# Shaping a minibinder for YjbL

The target was the UPF0738 protein YjbL from Bacillus subtilis.

Target sequence: MQNRIEILNATLSDDQLRLACQTEGNEAERKPSGQMLVDSDHFAFVYILELADSFEYVIIKEHVWPELKQAHAQKIPVVLEAGDQTIELAGLHEELEYLLENIKDNANYGEEMEEKVKRVFL

Starting binder sequence: MKATAAVGKINVIEKNGKYNVRAILMLKFKGEEPLRLYAVKEFLSEEEAKKFVDEQIDLIFEQLKKYGLSDKLEGAKIKKGNFQIIA

Backbone model:
Amino acid sequence: MQNRIEILNATLSDDQLRLACQTEGNEAERKPSGQMLVDSDHFAFVYILELADSFEYVIIKEHVWPELKQAHAQKIPVVLEAGDQTIELAGLHEELEYLLENIKDNANYGEEMEEKVKRVFL
Amino acid sequence: MKATAAVGKINVIEKNGKYNVRAILMLKFKGEEPLRLYAVKEFLSEEEAKKFVDEQIDLIFEQLKKYGLSDKLEGAKIKKGNFQIIA
């Protein structure tokens, strides 16, 4: 998987969850896709960003999940801070709700992924 | 016409004896509008849901072949539990 954006840390406030990443400077316009993947091999939620002719993958690993749970409970907007750009990850809460239901009581993602998700989100 | 990137996924939720299947394919093109295909369907039987999943997988691969991405699947990853593909 190329075009990965690793999340370094998350800062929760009353009005947003800010996801910090390391970027290589000014890049093409990023648009939220409203779609997420589950990476059960690396225990991550992956939010998909759209570029003009490709995708970028925002990797949300376990160390972010406590803050993500708190933001999800209140439907606080989640934003990515990428260099000078701030991009709201639109549709994230709707997609996360679906994926949590998809993982719950479902062997499709493997026992370890299900256990980790239950520990934090359920 | 050739796509430059694709993301496809199929998820199955079993709840209250029903099987909800969601399938999506997103295709990117250079200088053209993206293509997004989306299907959601609910079934009373697991067998019907699995058949629909297989049909959606076939459709995804047909689209990848149609748009010139079938040979790039060697770098793509199919995820456990559900179907996911990146090209």

Nothing here was measured experimentally; all structures and binding effects are computational predictions.

## The binder's strands

The first candidate combined A5Q, K28H and N82Q. Binder A5 had rested on target S54 and F55, K28 had formed a salt bridge with target E50, and N82 had hydrogen-bonded to target N102 and Y109. The model said these substitutions greatly weakened the interface. No reliable bound structure emerged to show why.

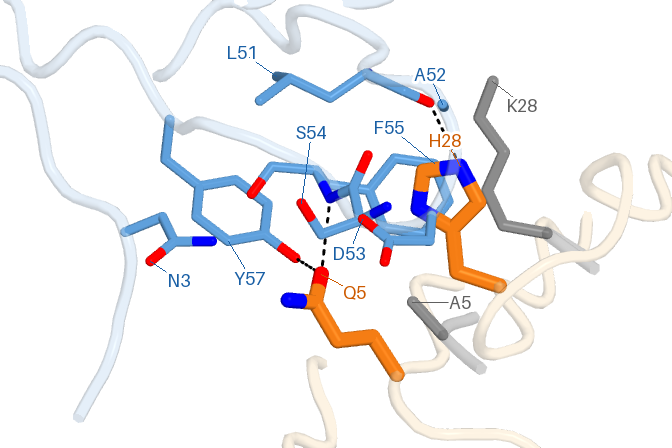
K28H and A5Q near target D53, S54 and F55, with old side chains gray, new ones orange and target residues blue. Only one of the repeated predictions is pictured each time, with dashes for its possible hydrogen bonds; some don't hold up in repeat predictions, and the text doesn't count them.

Next came K9H, V12K, R22W and K28R. Binder K9 and R22 had paired with target E95, K28 with target E50, and V12's backbone with target N102. Predicted binding afterward was far weaker. The binder could not be placed with confidence, perhaps because several charge pairs were disturbed together.

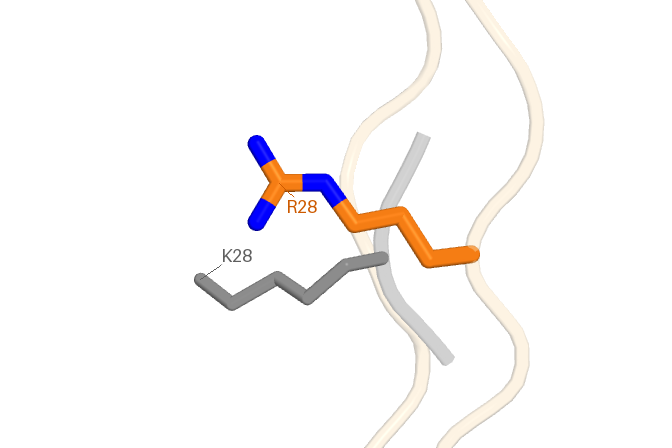
K28R, with the old binder laid onto the new pose.

I85L altered a binder strand residue with no lasting target contact. The computed outcome was no real change in binding. Leucine also stayed clear of the target, and the starting design was kept.

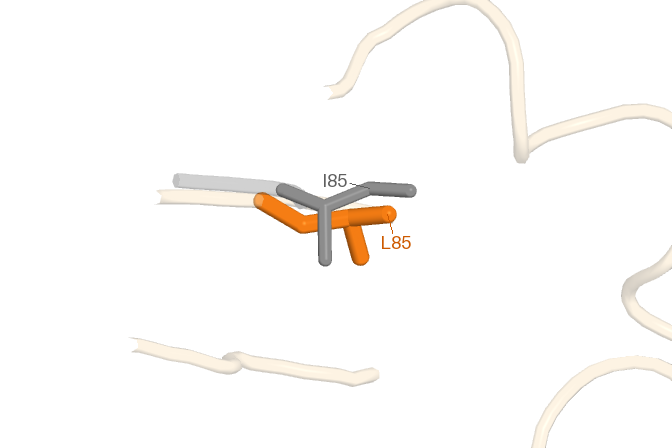
I85L, with no target residue close enough to draw.

K9I, E33P and P34M followed. Binder K9 had touched target Q35, M36, L37 and E95, while the two loop residues had no consistent partners. With these introduced, the model showed tighter binding, and this became the best design so far. I9 lay against target Q35 and L37, and M34 reached target E50 and F55. Nonpolar packing may have outweighed lysine's lost polar bonds, though no substitution was tested alone.

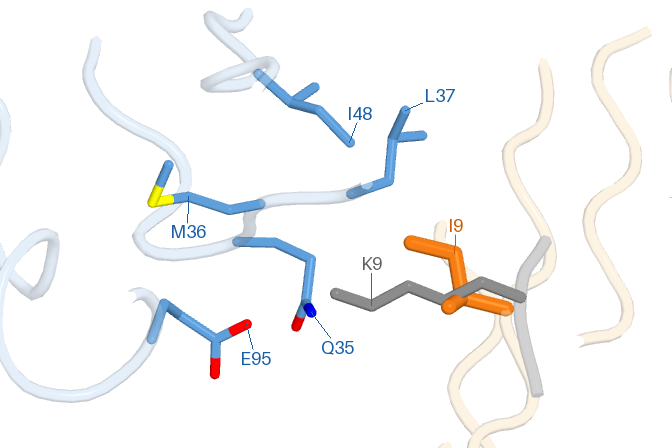
K9I among target Q35, M36, L37, I48 and E95.

## Around target F55 and E50

A5Q was then tried alone, where the binder's alanine sat against target S54 and F55. The variant's predicted grip was no tighter or looser than before, and it was not kept. Glutamine preserved that packing and hydrogen-bonded to F55's backbone, but contacts lost elsewhere may have offset the addition.

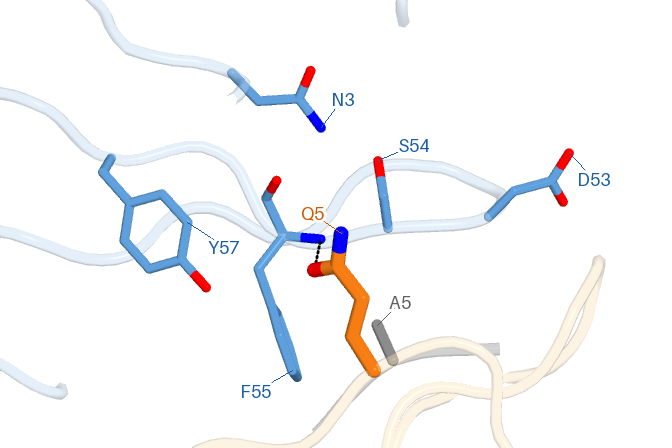
A5Q beside target S54, F55 and Y57.

M34R replaced the binder methionine lying across target E50 and F55. In the model, this sequence bound more loosely. Arginine made a salt bridge with E50 but left F55, suggesting that a charge pair, which must compete with water, was a poor trade for contact with the aromatic ring.

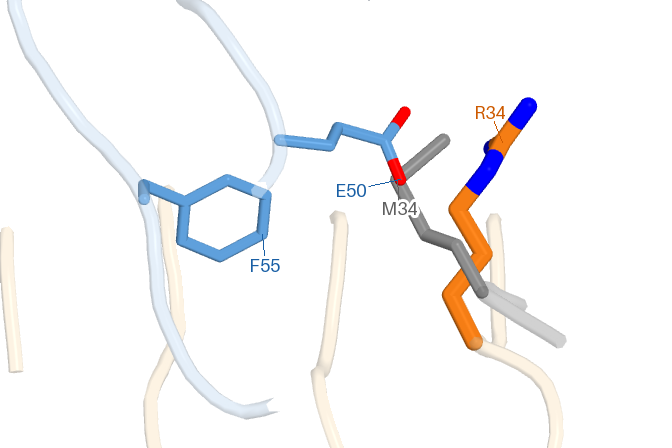
M34R beside target E50 and F55.

## Target Y98, L37 and their neighbors

R22Y removed a binder arginine that paired with target E95 and leaned on target Y98. The model said it severely weakened the interface. Tyrosine still met Y98 but, being neutral, could not replace the salt bridge. That loss probably mattered, along with the parting of binder K28's bridge to target E50.

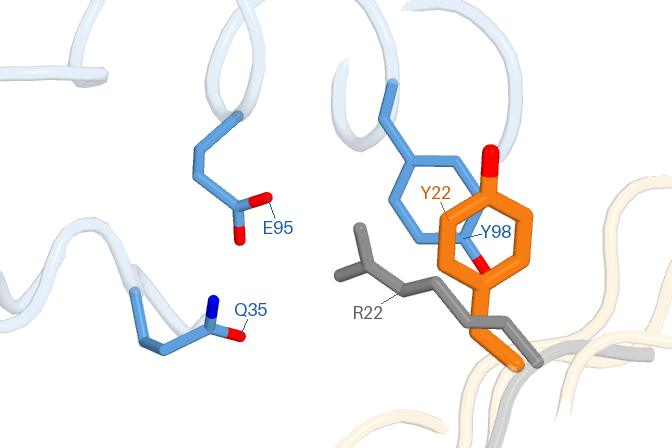
R22Y near target Q35, E95 and Y98.

Another candidate carried I9W, I13Y, R22H and Q84Y. Binder I9 and Q84 had shared target L37, while I13 and R22 had met the target helix around Y98. Predicted binding after these substitutions was about the same, and none was kept. W9 extended to target I48, while H22 and Y84 hydrogen-bonded to target Y98 and D39, respectively. Such additions may have compensated for the missing E95 bridge.

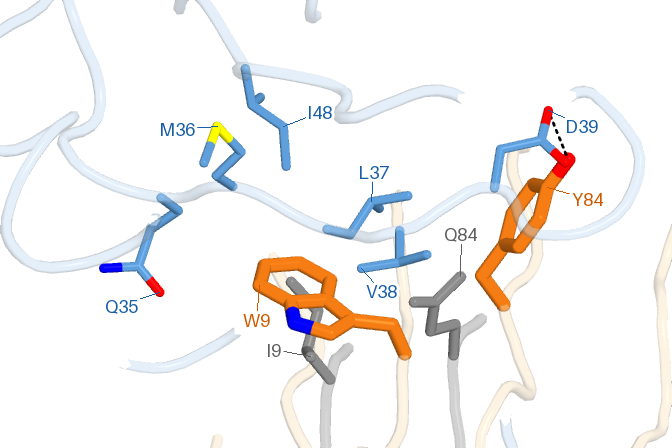
I9W and Q84Y near target Q35, L37, D39 and I48.

I9M, V12Y, K28Q and K79Y came together. Binder I9 had touched target Q35 and L37, V12 had bonded to target N102, and the lysines had paired with target acids, K28 with E50 and K79 with D39 and D41. The computed outcome was a loss of binding. Q28 and Y79 stayed in contact without those salt bridges, a plausible cause, though M9 also let go of Q35.

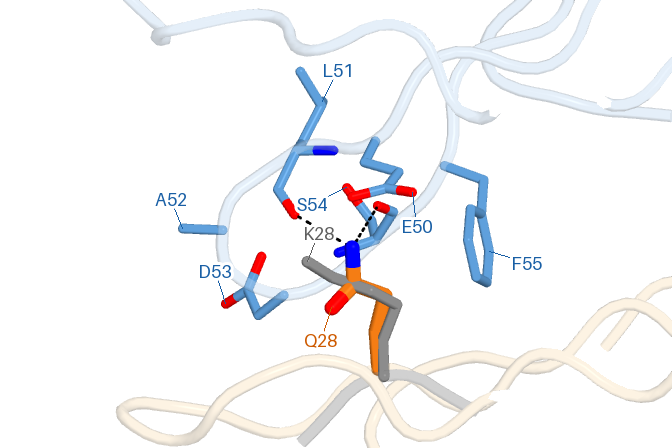
K28Q beside the target stretch from E50 to F55.

## The binder's loops

K30P, P33E, M34P and G81L all fell in binder loops. K30 had touched target D53 and M34 target E50 and F55, while the others made little contact. With these in place, the model showed looser binding. P34 lost F55, and E33 paired with target K31 but sat near the negative E50. Lost packing and charge repulsion may both have contributed.

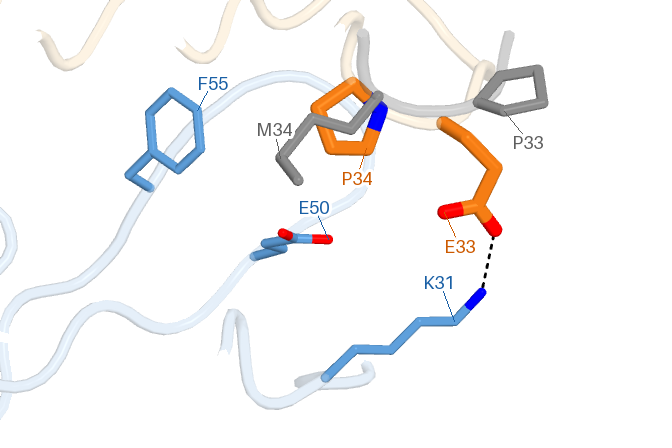
M34P and P33E near target K31, E50 and F55.

M34W enlarged the binder residue covering target E50 and F55. Its modelled grip was essentially unchanged, so methionine stayed. Tryptophan held both partners and added target S33, but other contacts slipped, so the extra bulk apparently brought no net benefit.

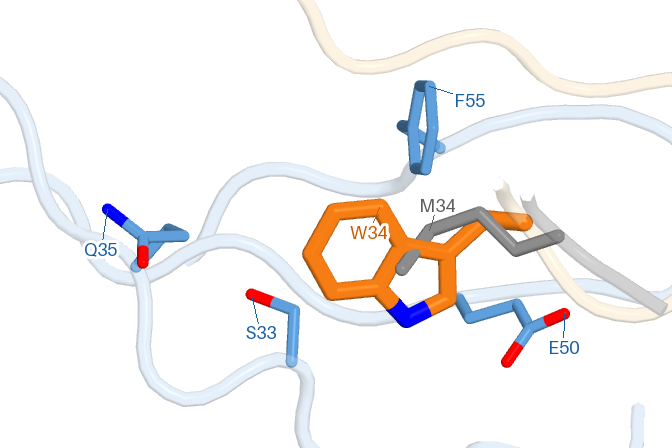
M34W near target S33, Q35, E50 and F55.

## From target L37 to D41

I24T, K79H and Q84V came next. Binder I24 had grazed target Q35, K79 had paired with target D39 and D41, and Q84 had met target L37 and V38. This sequence was predicted to bind about as tightly as before and was set aside. V84 made little contact, but T24 settled against Q35 and H79 hydrogen-bonded to target S40, N108 and Y109, possibly balancing the losses.

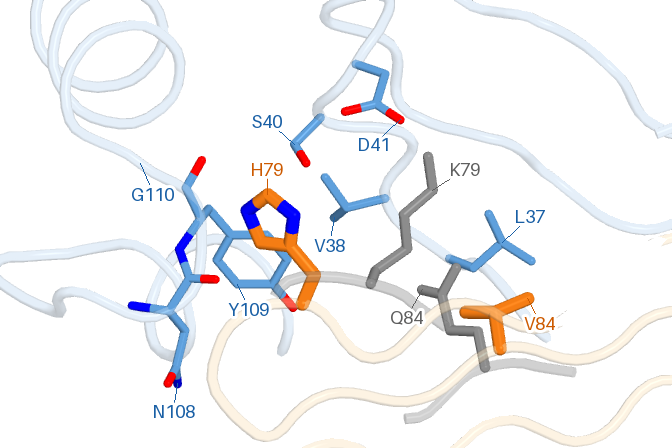
K79H and Q84V near target L37, S40, D41, N108 and Y109.

T4Y, I9N, F29V and Q84F formed another candidate. Binder T4 had bonded to target D53, F29 had brushed the same loop, and I9 and Q84 had rested on target L37. The model said the interface was much weaker. The binder shifted, with N9 meeting target E95 and Y98 and F84 reaching target R4, V46 and Y57. A polar side chain at position 9 may have helped unsettle the earlier packing.

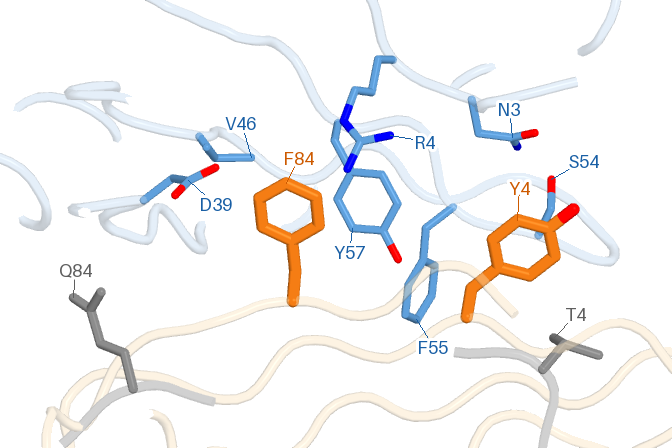
Q84F and T4Y near target R4, V46, F55 and Y57, with the old binder laid onto the new pose.

## The target's helix and its E50 to F55 turn

I13S, K30P, M34P and K79G spanned the interface. Binder I13 had nestled against target Y98, E101 and N102, K30 and M34 against the target's turn, and K79 against target D39 and D41. Predicted binding afterward was far weaker. S13 lost Y98 and G79 had no lasting partner, although P34 retained E50 and F55. Trimming away useful side chains was a likely cause.

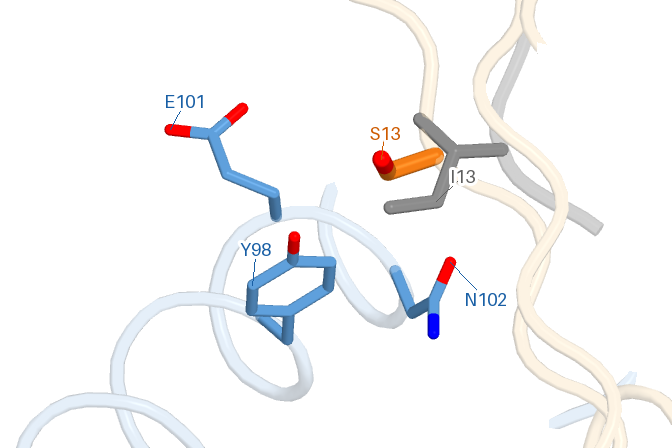
I13S beside target Y98, E101 and N102.

M34A shortened the binder side chain on target E50 and F55. The computed outcome was no real change in binding, and it was not adopted. Alanine still touched F55, and its backbone bonded to E50. Alongside the tryptophan result, this suggested that size mattered little here.

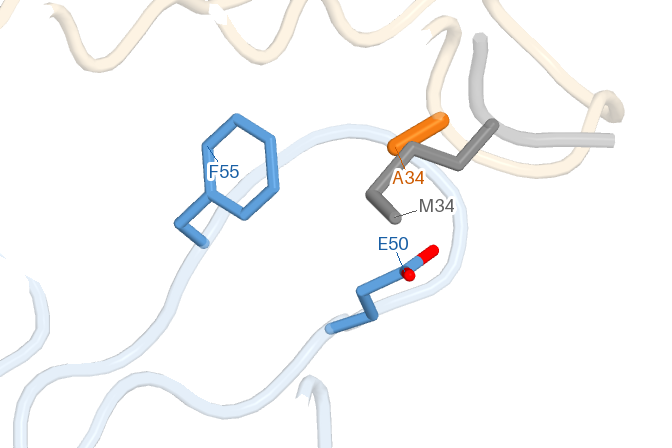
M34A beside target E50 and F55.

I13Y, M26S and K28W followed. Binder I13 had touched the target helix, M26 had covered target Q35, I48 and F55, and K28 had lain along the turn, paired with E50. Introducing these gave much looser predicted binding. The placement was too uncertain to read contacts from, but losing methionine's nonpolar surface and lysine's charge could explain the result.

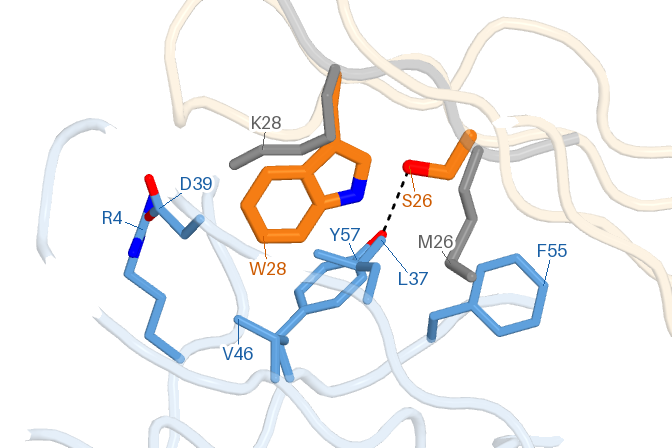
K28W and M26S near target L37, F55 and Y57, with the old binder laid onto the new pose.

## The rim of the interface

Y38E changed a binder strand residue with no consistent target partner. The variant's predicted grip was slightly tighter, making it the best design so far. Glutamate made no lasting contact either. Binder V7 gained packing with target I48, and K28 with target E50 and A52, but no direct contact explained the gain.

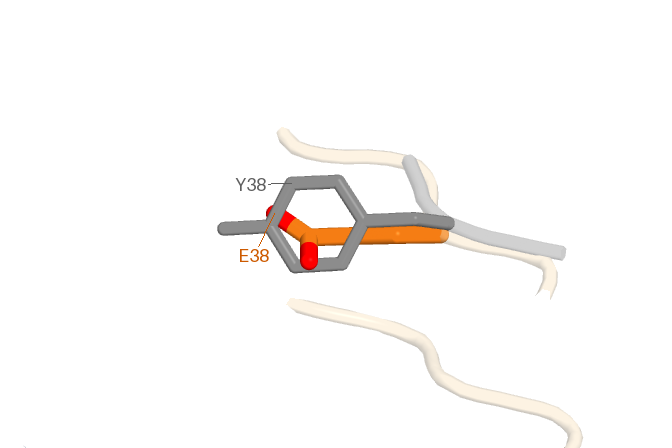
Y38E, with no target residue close enough to draw.

K30S, V40Y and G81N were tried on that design. Binder K30 had leaned on target D53, V40 had no regular partner, and G81 had skimmed target N108. In the model, this sequence bound with about unchanged tightness and was not kept. S30 hydrogen-bonded to D53 while binder G31 lost its bond to the same residue, perhaps an even exchange.

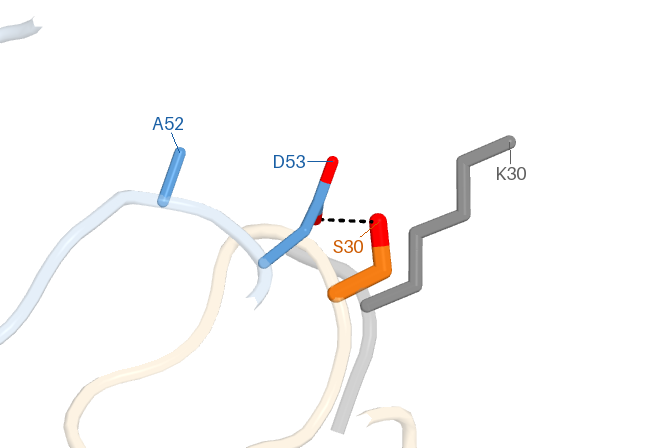
K30S beside target A52 and D53.

K30S and G81N then returned with K50Q and L73V. Binder K30 and G81 again started beside target D53 and N108, while binder K50 and L73 lacked stable target contacts. The model said this set slightly strengthened the interface, and it was kept. S30 again bonded to D53, and Q50 and V73 found no partners, so the contacts did not explain why this combination fared better.

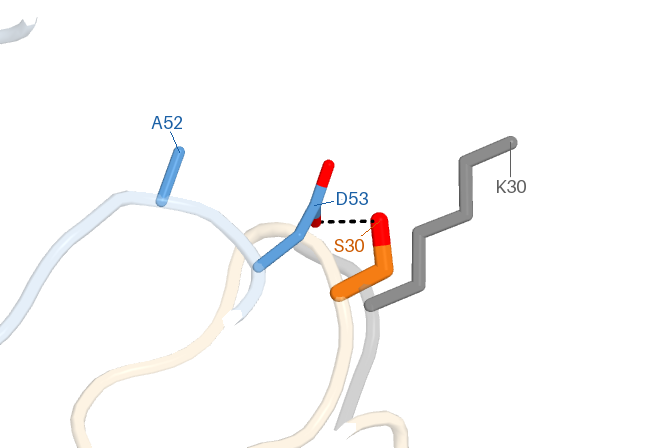
K30S with target A52 and D53.

## The whole interface

That last candidate was the best overall, with far better predicted binding than the start and a confidently modelled interface. It carried K9I, K30S, E33P, P34M, Y38E, K50Q, L73V and G81N.

Final binder sequence: MKATAAVGIINVIEKNGKYNVRAILMLKFSGEPMLRLEAVKEFLSEEEAQKFVDEQIDLIFEQLKKYGLSDKVEGAKIKKNNFQIIA

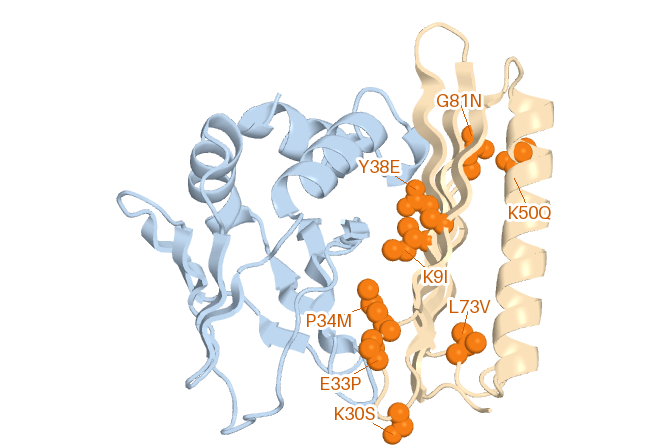
The final complex, with the target pale blue, the binder pale orange and side chains that differ from the start as orange spheres.

The predictions favored nonpolar side chains at binder positions 7, 9 and 26, covering target L37, I48, F55 and Y57, and a sizable one at 13 against target Y98. Binder position 34 did about equally well with methionine, tryptophan or alanine, all touching target F55.

Around that packing, they favored positive charges facing the target's acids: binder R22 at E95, K28 at E50 and K79 near D41. Histidine was tolerated at 22 or 79 in combinations that added other contacts. Every candidate replacing K28 fared worse, though none changed it alone.

The clearest substitutions to avoid were R22Y and M34R, each predicted to weaken binding by itself. Less certainly, because they came in groups, the predictions also disfavored small polar residues at binder positions 9, 13 and 26 and prolines at 30 and 34.